# Recognition of a TfoX N-terminal domain by a nanobody

The surface covered by the nanobody was a largely helical patch of a TfoX N-terminal domain-containing protein from Anaerolineae, where acidic side chains lay among small hydrophobic ones. No experiment contributed to this account: every structure and every effect on binding was a computational prediction.

Target sequence: MIHNDIVEDLEVVLRVALSQVAPDAVLMTKRMFGGAGFFVYGKIFAAWFRNDRLSLKLSEIDREYLLSLDDTAQSMMSAYIDVPTAWLTDPDALAPWLERSLAYSVKGK

Starting nanobody: QVQLVESGGALVQPGGSLRLSCAASGFTSPPKLVRWYRQAPGKEREWVAGMLTKSGRKSYEDSVKGRFTISRDDARNTVYLQMNSLKPEDTAVYYCNVFSERDYWGQGTQVTVSS

Predicted starting complex, target first:
Amino acid sequence: MIHNDIVEDLEVVLRVALSQVAPDAVLMTKRMFGGAGFFVYGKIFAAWFRNDRLSLKLSEIDREYLLSLDDTAQSMMSAYIDVPTAWLTDPDALAPWLERSLAYSVKGK
Amino acid sequence: QVQLVESGGALVQPGGSLRLSCAASGFTSPPKLVRWYRQAPGKEREWVAGMLTKSGRKSYEDSVKGRFTISRDDARNTVYLQMNSLKPEDTAVYYCNVFSERDYWGQGTQVTVSS
Repeated sequence: MIHNDIVEDLEVVLRVALSQVAPDAVLMTKRMFGGAGFFVYGKIFAAWFRNDRLSLKLSEIDREYLLSLDDTAQSMMSAYIDVPTAWLTDPDALAPWLERSLAYSVKGK
Repeated sequence: QVQLVESGGALVQPGGSLRLSCAASGFTSPPKLVRWYRQAPGKEREWVAGMLTKSGRKSYEDSVKGRFTISRDDARNTVYLQMNSLKPEDTAVYYCNVFSERDYWGQGTQVTVSS
């Protein structure tokens, strides 16, 4: 199976979703984990682990709920859950979960 | 200035087909994500389909999977929605959205599925 680098696709959907929930945030991407980490305000909130998925960093309660939905999975890192693949072209579905991720990632500091 | 011009909405019988078009012009940054939305009378606007322009990745709302196909003609800068096996519940105003450096919306085209 050929694994394409999807970081640019992920940056597009993340920027659209961020414009809805954190319009002043500037998305920064760093190559890490053998893939990529996504940051706002110096805090990682999402990652790509060299698959065809976007993973969100979430609280335990939010991870449990997201895992109950179709087309989700526990990521290789315990704090991260792979979101449904449909959300990669549906930032409206992604946006409320991005808001939860930011609240956890920024407030948990 | 950016313009999105939708066309192709019509009155059709159940089981029929329509092809919607969204002609895009005036972009200073290239389109990156194209989407179709619809709004039925008395309901919130809902996402129907999306496509990332670089990879060509597509996704669909569950109720339209297998019936609707989003596509794009890069040379004409036009987004399409092919709608097959139309049902009365597909009746809505259909909107094109294109993201480049920000979101741009069309004015919508009415699709009515009725016997």

Residues are numbered sequentially along each chain, not by an antibody numbering scheme. At the outset, the binder's CDR2 reached the target's Glu8, Asp9, Val12, Ala86, Leu88 and Thr89. CDR1 touched Val12, Thr89 and Pro91, CDR3 touched Val16, and the framework met Thr89, Asp90 and Asp92. Each design was made from, and compared with, the best design so far.

## 1. R57K

With R57K in CDR2, the design underperformed the starting nanobody by a wide margin in silico. The binder's Arg57 had rested against the target's Leu88, but the lysine variant could not be placed reliably. Since both residues are positive, charge alone was evidently insufficient; arginine's broad, flat guanidinium group may have packed better.

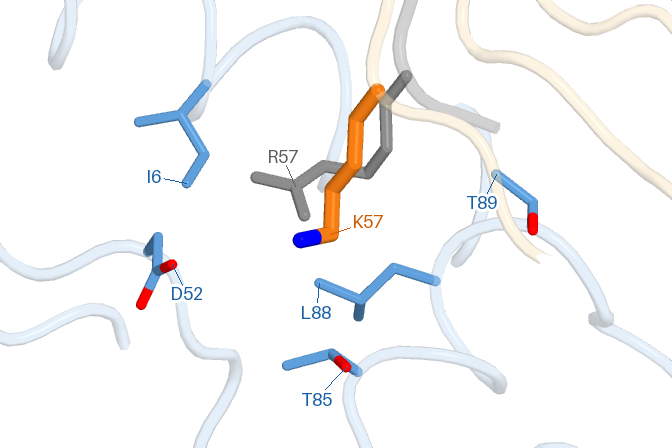
R57K near the target's Ile6, Asp52 and Leu88, with the old side chain gray, the new one orange and target residues blue. Dashes in these pictures mark polar contacts in a single prediction; the text goes by what most predictions agree on, which may be fewer bonds.

## 2. M51Q

The CDR2 substitution M51Q underperformed in silico. The binder's Met51 had only grazed the target's Thr89, and glutamine left the binding mode uncertain. So slight a contact explained little, although a hydrophobic residue here may have supported the loop itself.

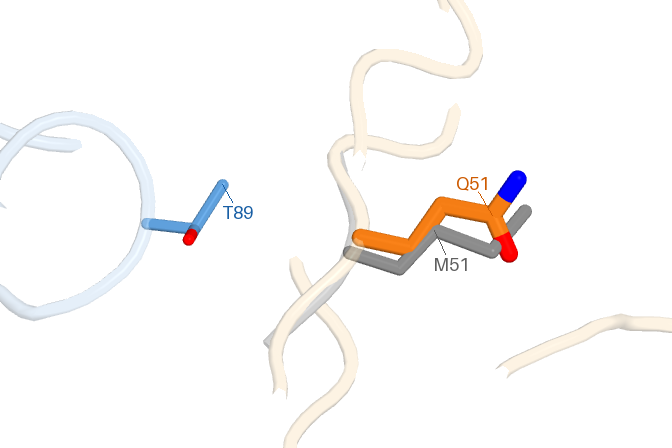
M51Q beside the target's Thr89.

## 3. L33Q and G50N

A design combining L33Q in CDR1 with G50N in CDR2 underperformed severely in silico. The binder's Leu33 had packed against the target's Thr89 and Pro91, while Gly50 brushed Thr89. With both amides present, no dependable complex emerged. Lost hydrophobic packing and crowding were both plausible, and the effects of the two substitutions could not be separated.

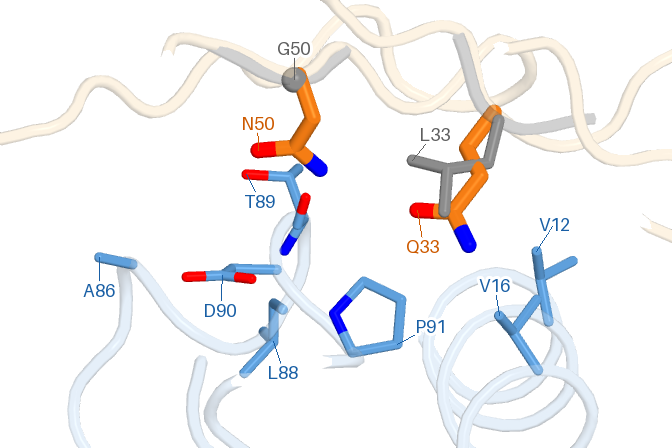
L33Q and G50N laid onto the earlier design's pose, near the target's Val12, Thr89 and Pro91.

## 4. S55G

S55G, in CDR2, greatly underperformed in silico. The binder's Ser55 had formed a hydrogen bond with the target's Asp9, whereas the glycine variant had no well-defined pose. Removing the hydroxyl probably deprived the carboxylate of a partner, and glycine may also have loosened the loop.

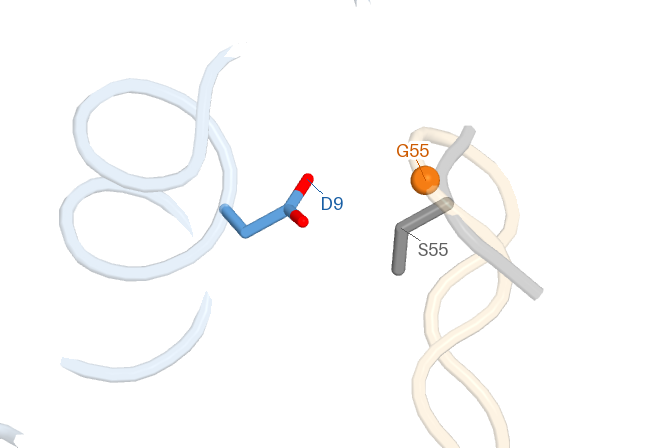
S55G beside the target's Asp9.

## 5. K54S

The design carrying K54S underperformed heavily in silico. The binder's Lys54, in CDR2, had lain against the target's Glu8 and formed a salt bridge with it. Serine has neither the reach nor the charge to do this, which may explain why the variant could not be positioned with confidence.

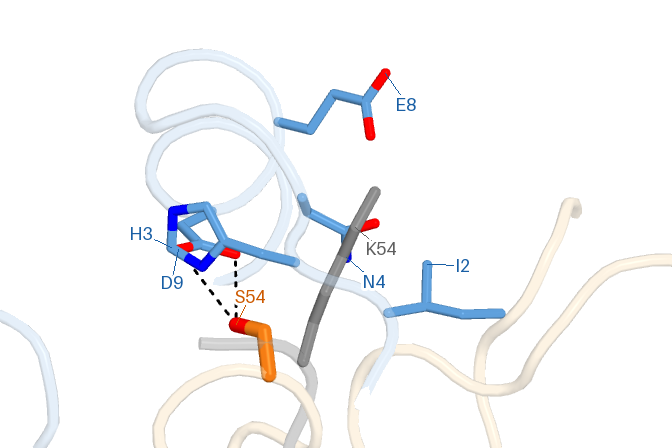
K54S near the target's Glu8 and Asp9.

## 6. M51N

M51N underperformed the starting nanobody in silico. The light touch of the binder's Met51 on the target's Thr89 again gave way to an uncertain pose. Amides of two lengths had now fared poorly, suggesting that methionine's nonpolar bulk mattered, perhaps within the nanobody's own fold.

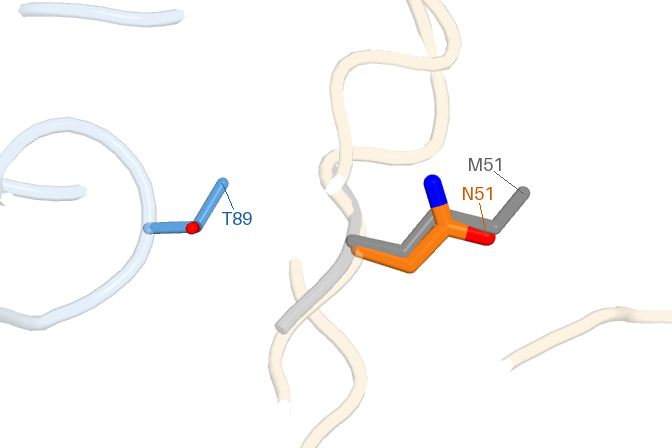
M51N beside the target's Thr89.

## 7. F99Y

With F99Y in CDR3, the design outperformed the starting nanobody by a wide margin in silico and became the best design so far. The binder's Phe99 had packed against the target's Val16; Tyr99 covered both Val12 and Val16. Aromatic rings suit such exposed valines, and the broader coverage may have helped. No hydrogen bond from the new hydroxyl to the target was seen, so its role remained unclear.

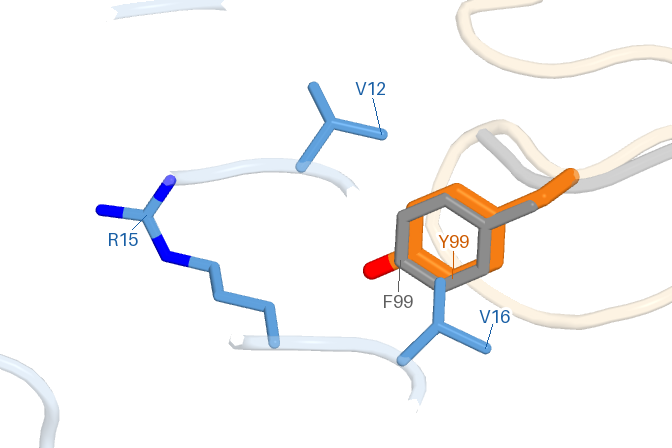
F99Y near the target's Val12, Arg15 and Val16.

## 8. S55T

S55T, added to the Tyr99 design, underperformed it greatly in silico. Like serine, the binder's Thr55 hydrogen-bonded to the target's Asp9, and it also packed against that residue. These contacts did not account for the decline. Taken with the glycine result, they suggested that the position needed both a hydroxyl and a small, unbranched shape.

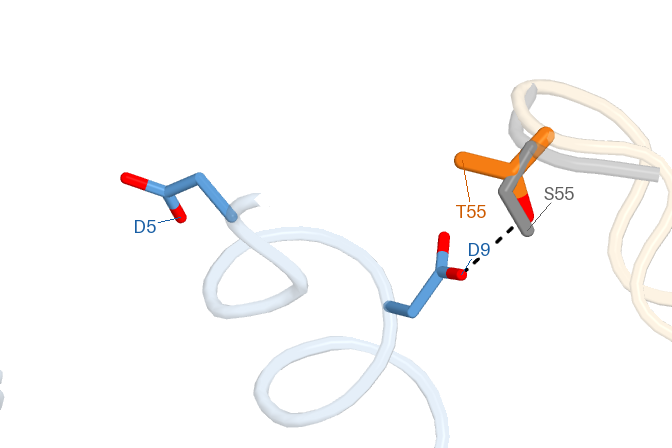
S55T near the target's Asp5 and Asp9.

## 9. G50F

The substitution G50F underperformed sharply in silico. The binder's Gly50 had just reached the target's Thr89, and phenylalanine yielded no trustworthy arrangement of the two proteins. A glycine this close to its partner probably left too little room for a ring.

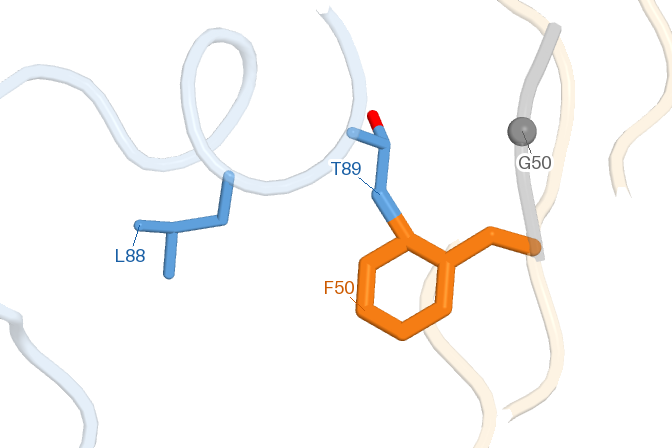
G50F near the target's Leu88 and Thr89.

## 10. L52Y

L52Y, in CDR2, also underperformed by a large margin in silico. The binder's Leu52 had nestled among the target's Asp9, Val12 and Thr89, bridging two stretches of the chain. The tyrosine variant's pose was unresolved, plausibly because a long, rigid side chain could not fit the space that leucine filled.

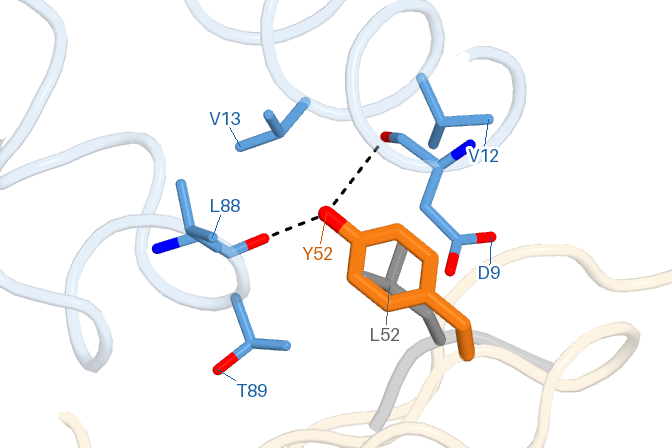
L52Y near the target's Asp9, Val12 and Thr89.

## 11. T53I and R57I

Together, the CDR2 substitutions T53I and R57I outperformed the Tyr99 design in silico, and both were carried forward. The binder's Thr53 had made no persistent target contact, and Ile53 only skimmed the target's Asp9. At position 57, arginine's contact with the target's Leu88 was exchanged for isoleucine packing on Ile6, a natural hydrophobic pairing. A positive charge was therefore dispensable here, although neither substitution could be credited alone.

Other contacts shifted too. The binder's Arg35 gained packing on Thr89, and its framework Trp47 gained packing on Ala86 and a hydrogen bond to Thr89. Meanwhile, the binder's Leu33 left Pro91, Leu52 left Val12, and Tyr37 lost its hydrogen bond to Asp92.

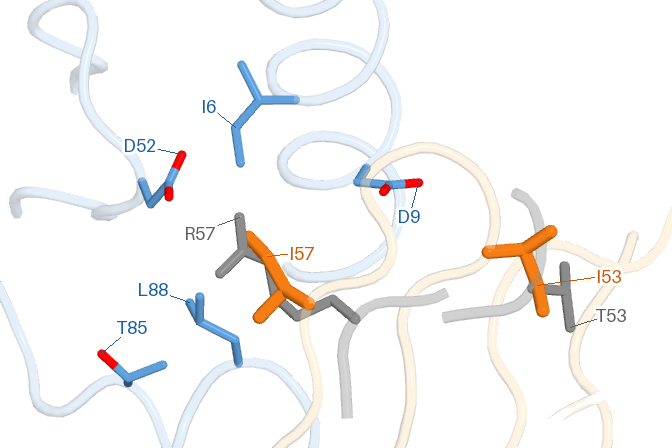
R57I and T53I near the target's Ile6, Asp9 and Leu88.

## 12. G50W

Introducing G50W gave a design that greatly underperformed the best design so far in silico. Where the binder's Gly50 had lightly touched the target's Thr89, tryptophan left no credible pose. As with phenylalanine, lack of space was the likely cause.

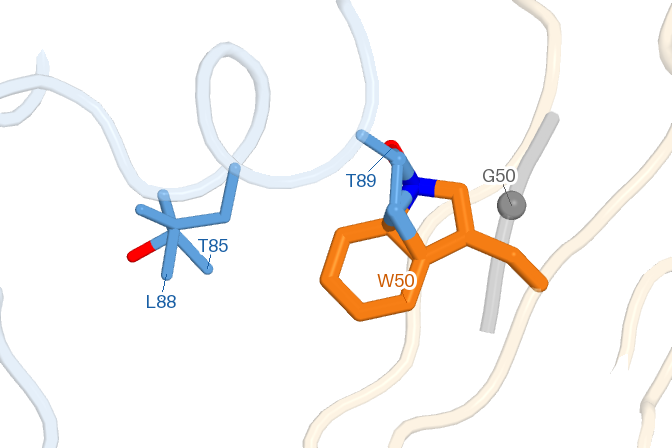
G50W near the target's Thr85, Leu88 and Thr89.

## 13. S59K and Y99F

Pairing S59K in CDR2 with the reversion Y99F underperformed in silico. The binder's Ser59 had packed on the target's Ala86 and hydrogen-bonded to its backbone and to Thr89. Lys59 lay across Thr85, Ala86 and Thr89 without those bonds. Phe99 kept tyrosine's contacts with Val12 and Val16, showing that the hydroxyl was not required to reach both.

Elsewhere, the binder's Tyr37 regained its bond to Asp92 and Leu52 reached Leu88, while Arg35 lost its packing on Thr89 and Trp47 lost a hydrogen bond to it. Poorer hydrogen bonding around Thr89 may have contributed, but tyrosine had earlier outperformed phenylalanine, so lysine could not be singled out.

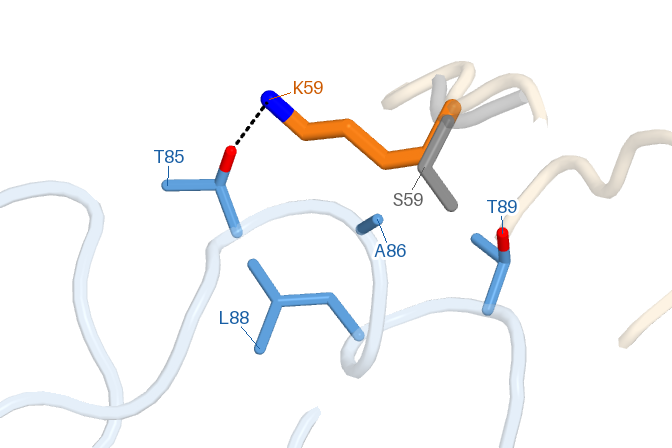
S59K near the target's Thr85, Ala86 and Thr89.

## 14. G50F

G50F, now made in the design containing Ile53 and Ile57, again underperformed severely in silico. The marginal contact between the binder's Gly50 and the target's Thr89 was replaced by an indeterminate pose. The altered CDR2 had apparently opened no room for a ring.

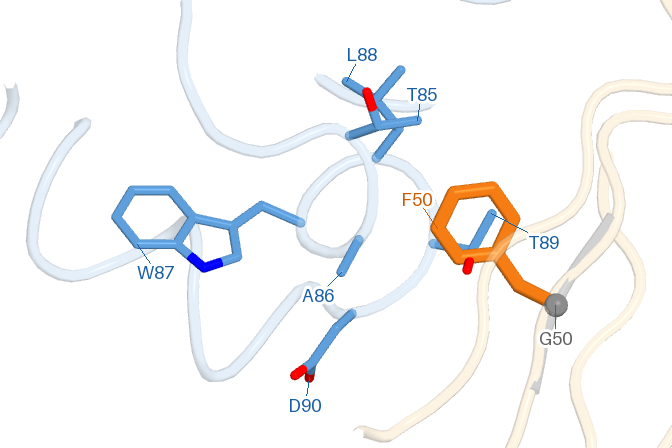
G50F laid onto the earlier design's pose, near the target's Ala86, Leu88 and Thr89.

## 15. R35S

With R35S in CDR1, the design underperformed by a wide margin in silico. The binder's Arg35 had packed against the target's Thr89 and Pro91, and the serine variant could not be reliably placed. Neither partner is charged, so the loss probably reflected arginine's length and packing surface more than its charge.

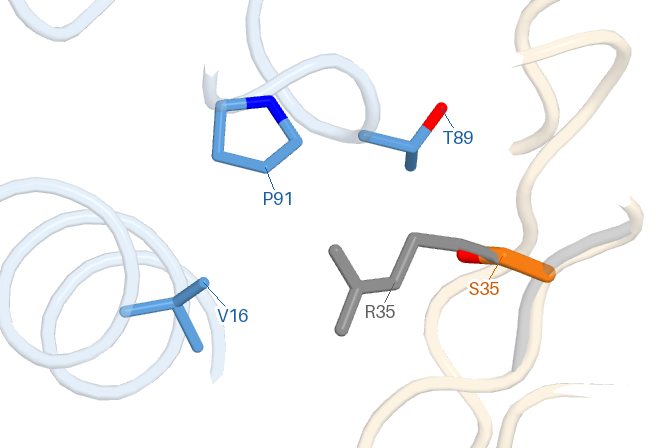
R35S laid onto the earlier design's pose, near the target's Val16, Thr89 and Pro91.

## 16. K58I

K58I roughly matched the best design so far in silico and was not retained. Neither lysine nor isoleucine at this CDR2 position made lasting contact with the target, which was consistent with the neutral result. The binder's Ser55 gained packing on the target's Asp9, to no evident benefit.

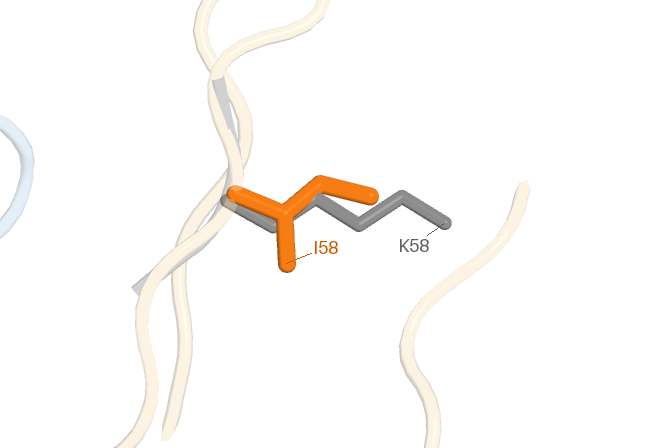
K58I, with no target residue close enough to be drawn.

## 17. L33I

The CDR1 substitution L33I outperformed the best design so far in silico and was kept. The binder's Leu33 had packed on the target's Thr89, whereas Ile33 packed on Val12. Moving the side-chain branch preserved hydrophobicity and may have improved the fit to the valine.

The binder's Arg35 also traded packing on Thr89 for a hydrogen bond to its backbone, and Ser59 lost its bond to the Ala86 backbone. The binder's Leu52 reached the target's Leu88, and Ile57 reached the target's Asp52. The gain may have come from this wider adjustment as well.

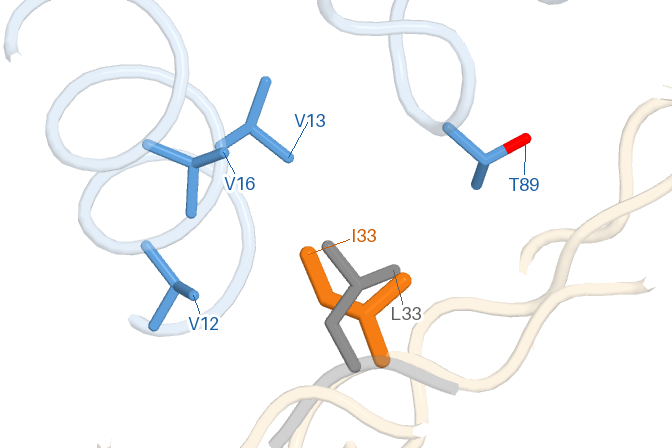
L33I near the target's Val12, Val16 and Thr89.

## The resulting design and the target's preferences

The best design overall carried L33I, T53I, R57I and F99Y. It greatly outperformed the starting nanobody in silico, and its interface was predicted with confidence.

Final nanobody: QVQLVESGGALVQPGGSLRLSCAASGFTSPPKIVRWYRQAPGKEREWVAGMLIKSGIKSYEDSVKGRFTISRDDARNTVYLQMNSLKPEDTAVYYCNVYSERDYWGQGTQVTVSS

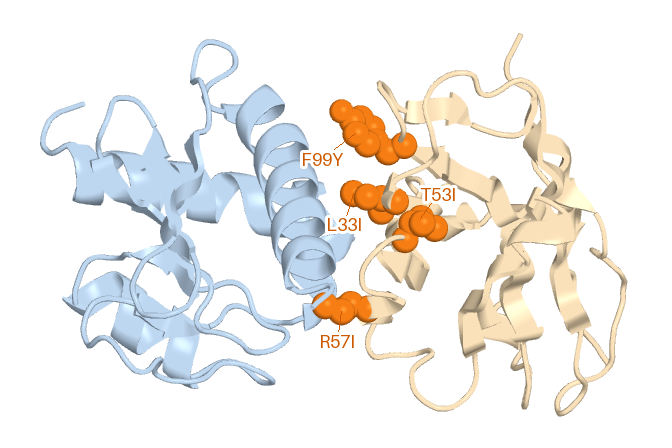
The whole final complex, with the target pale blue, the binder pale orange and side chains that differ from the start as orange spheres.

Along the target's first helix, the predictions favored polar partners for the acids and nonpolar partners for their neighbors. The binder's Lys54 supplied a long, positive side chain for Glu8, and Ser55 a small hydroxyl for Asp9. Ile33 suited Val12, while Tyr99 spanned Val12 and Val16. Ile57 met Ile6, though it was assessed only together with Ile53.

Around the target's Thr89, the predictions favored a close fit with hydrogen bonding. The binder's Arg35, Trp47 and Ser59 all bonded to that residue, with Arg35 also covering Pro91. A compact, aliphatic Leu52 linked Leu88 and Thr89 to Asp9 and Val13, and position 50 was best left as glycine.

The changes to avoid, on these predictions, were aromatic rings at binder positions 50 and 52, amides in place of Met51, serine in place of Arg35 or Lys54, glycine or threonine at 55, and lysine at 57.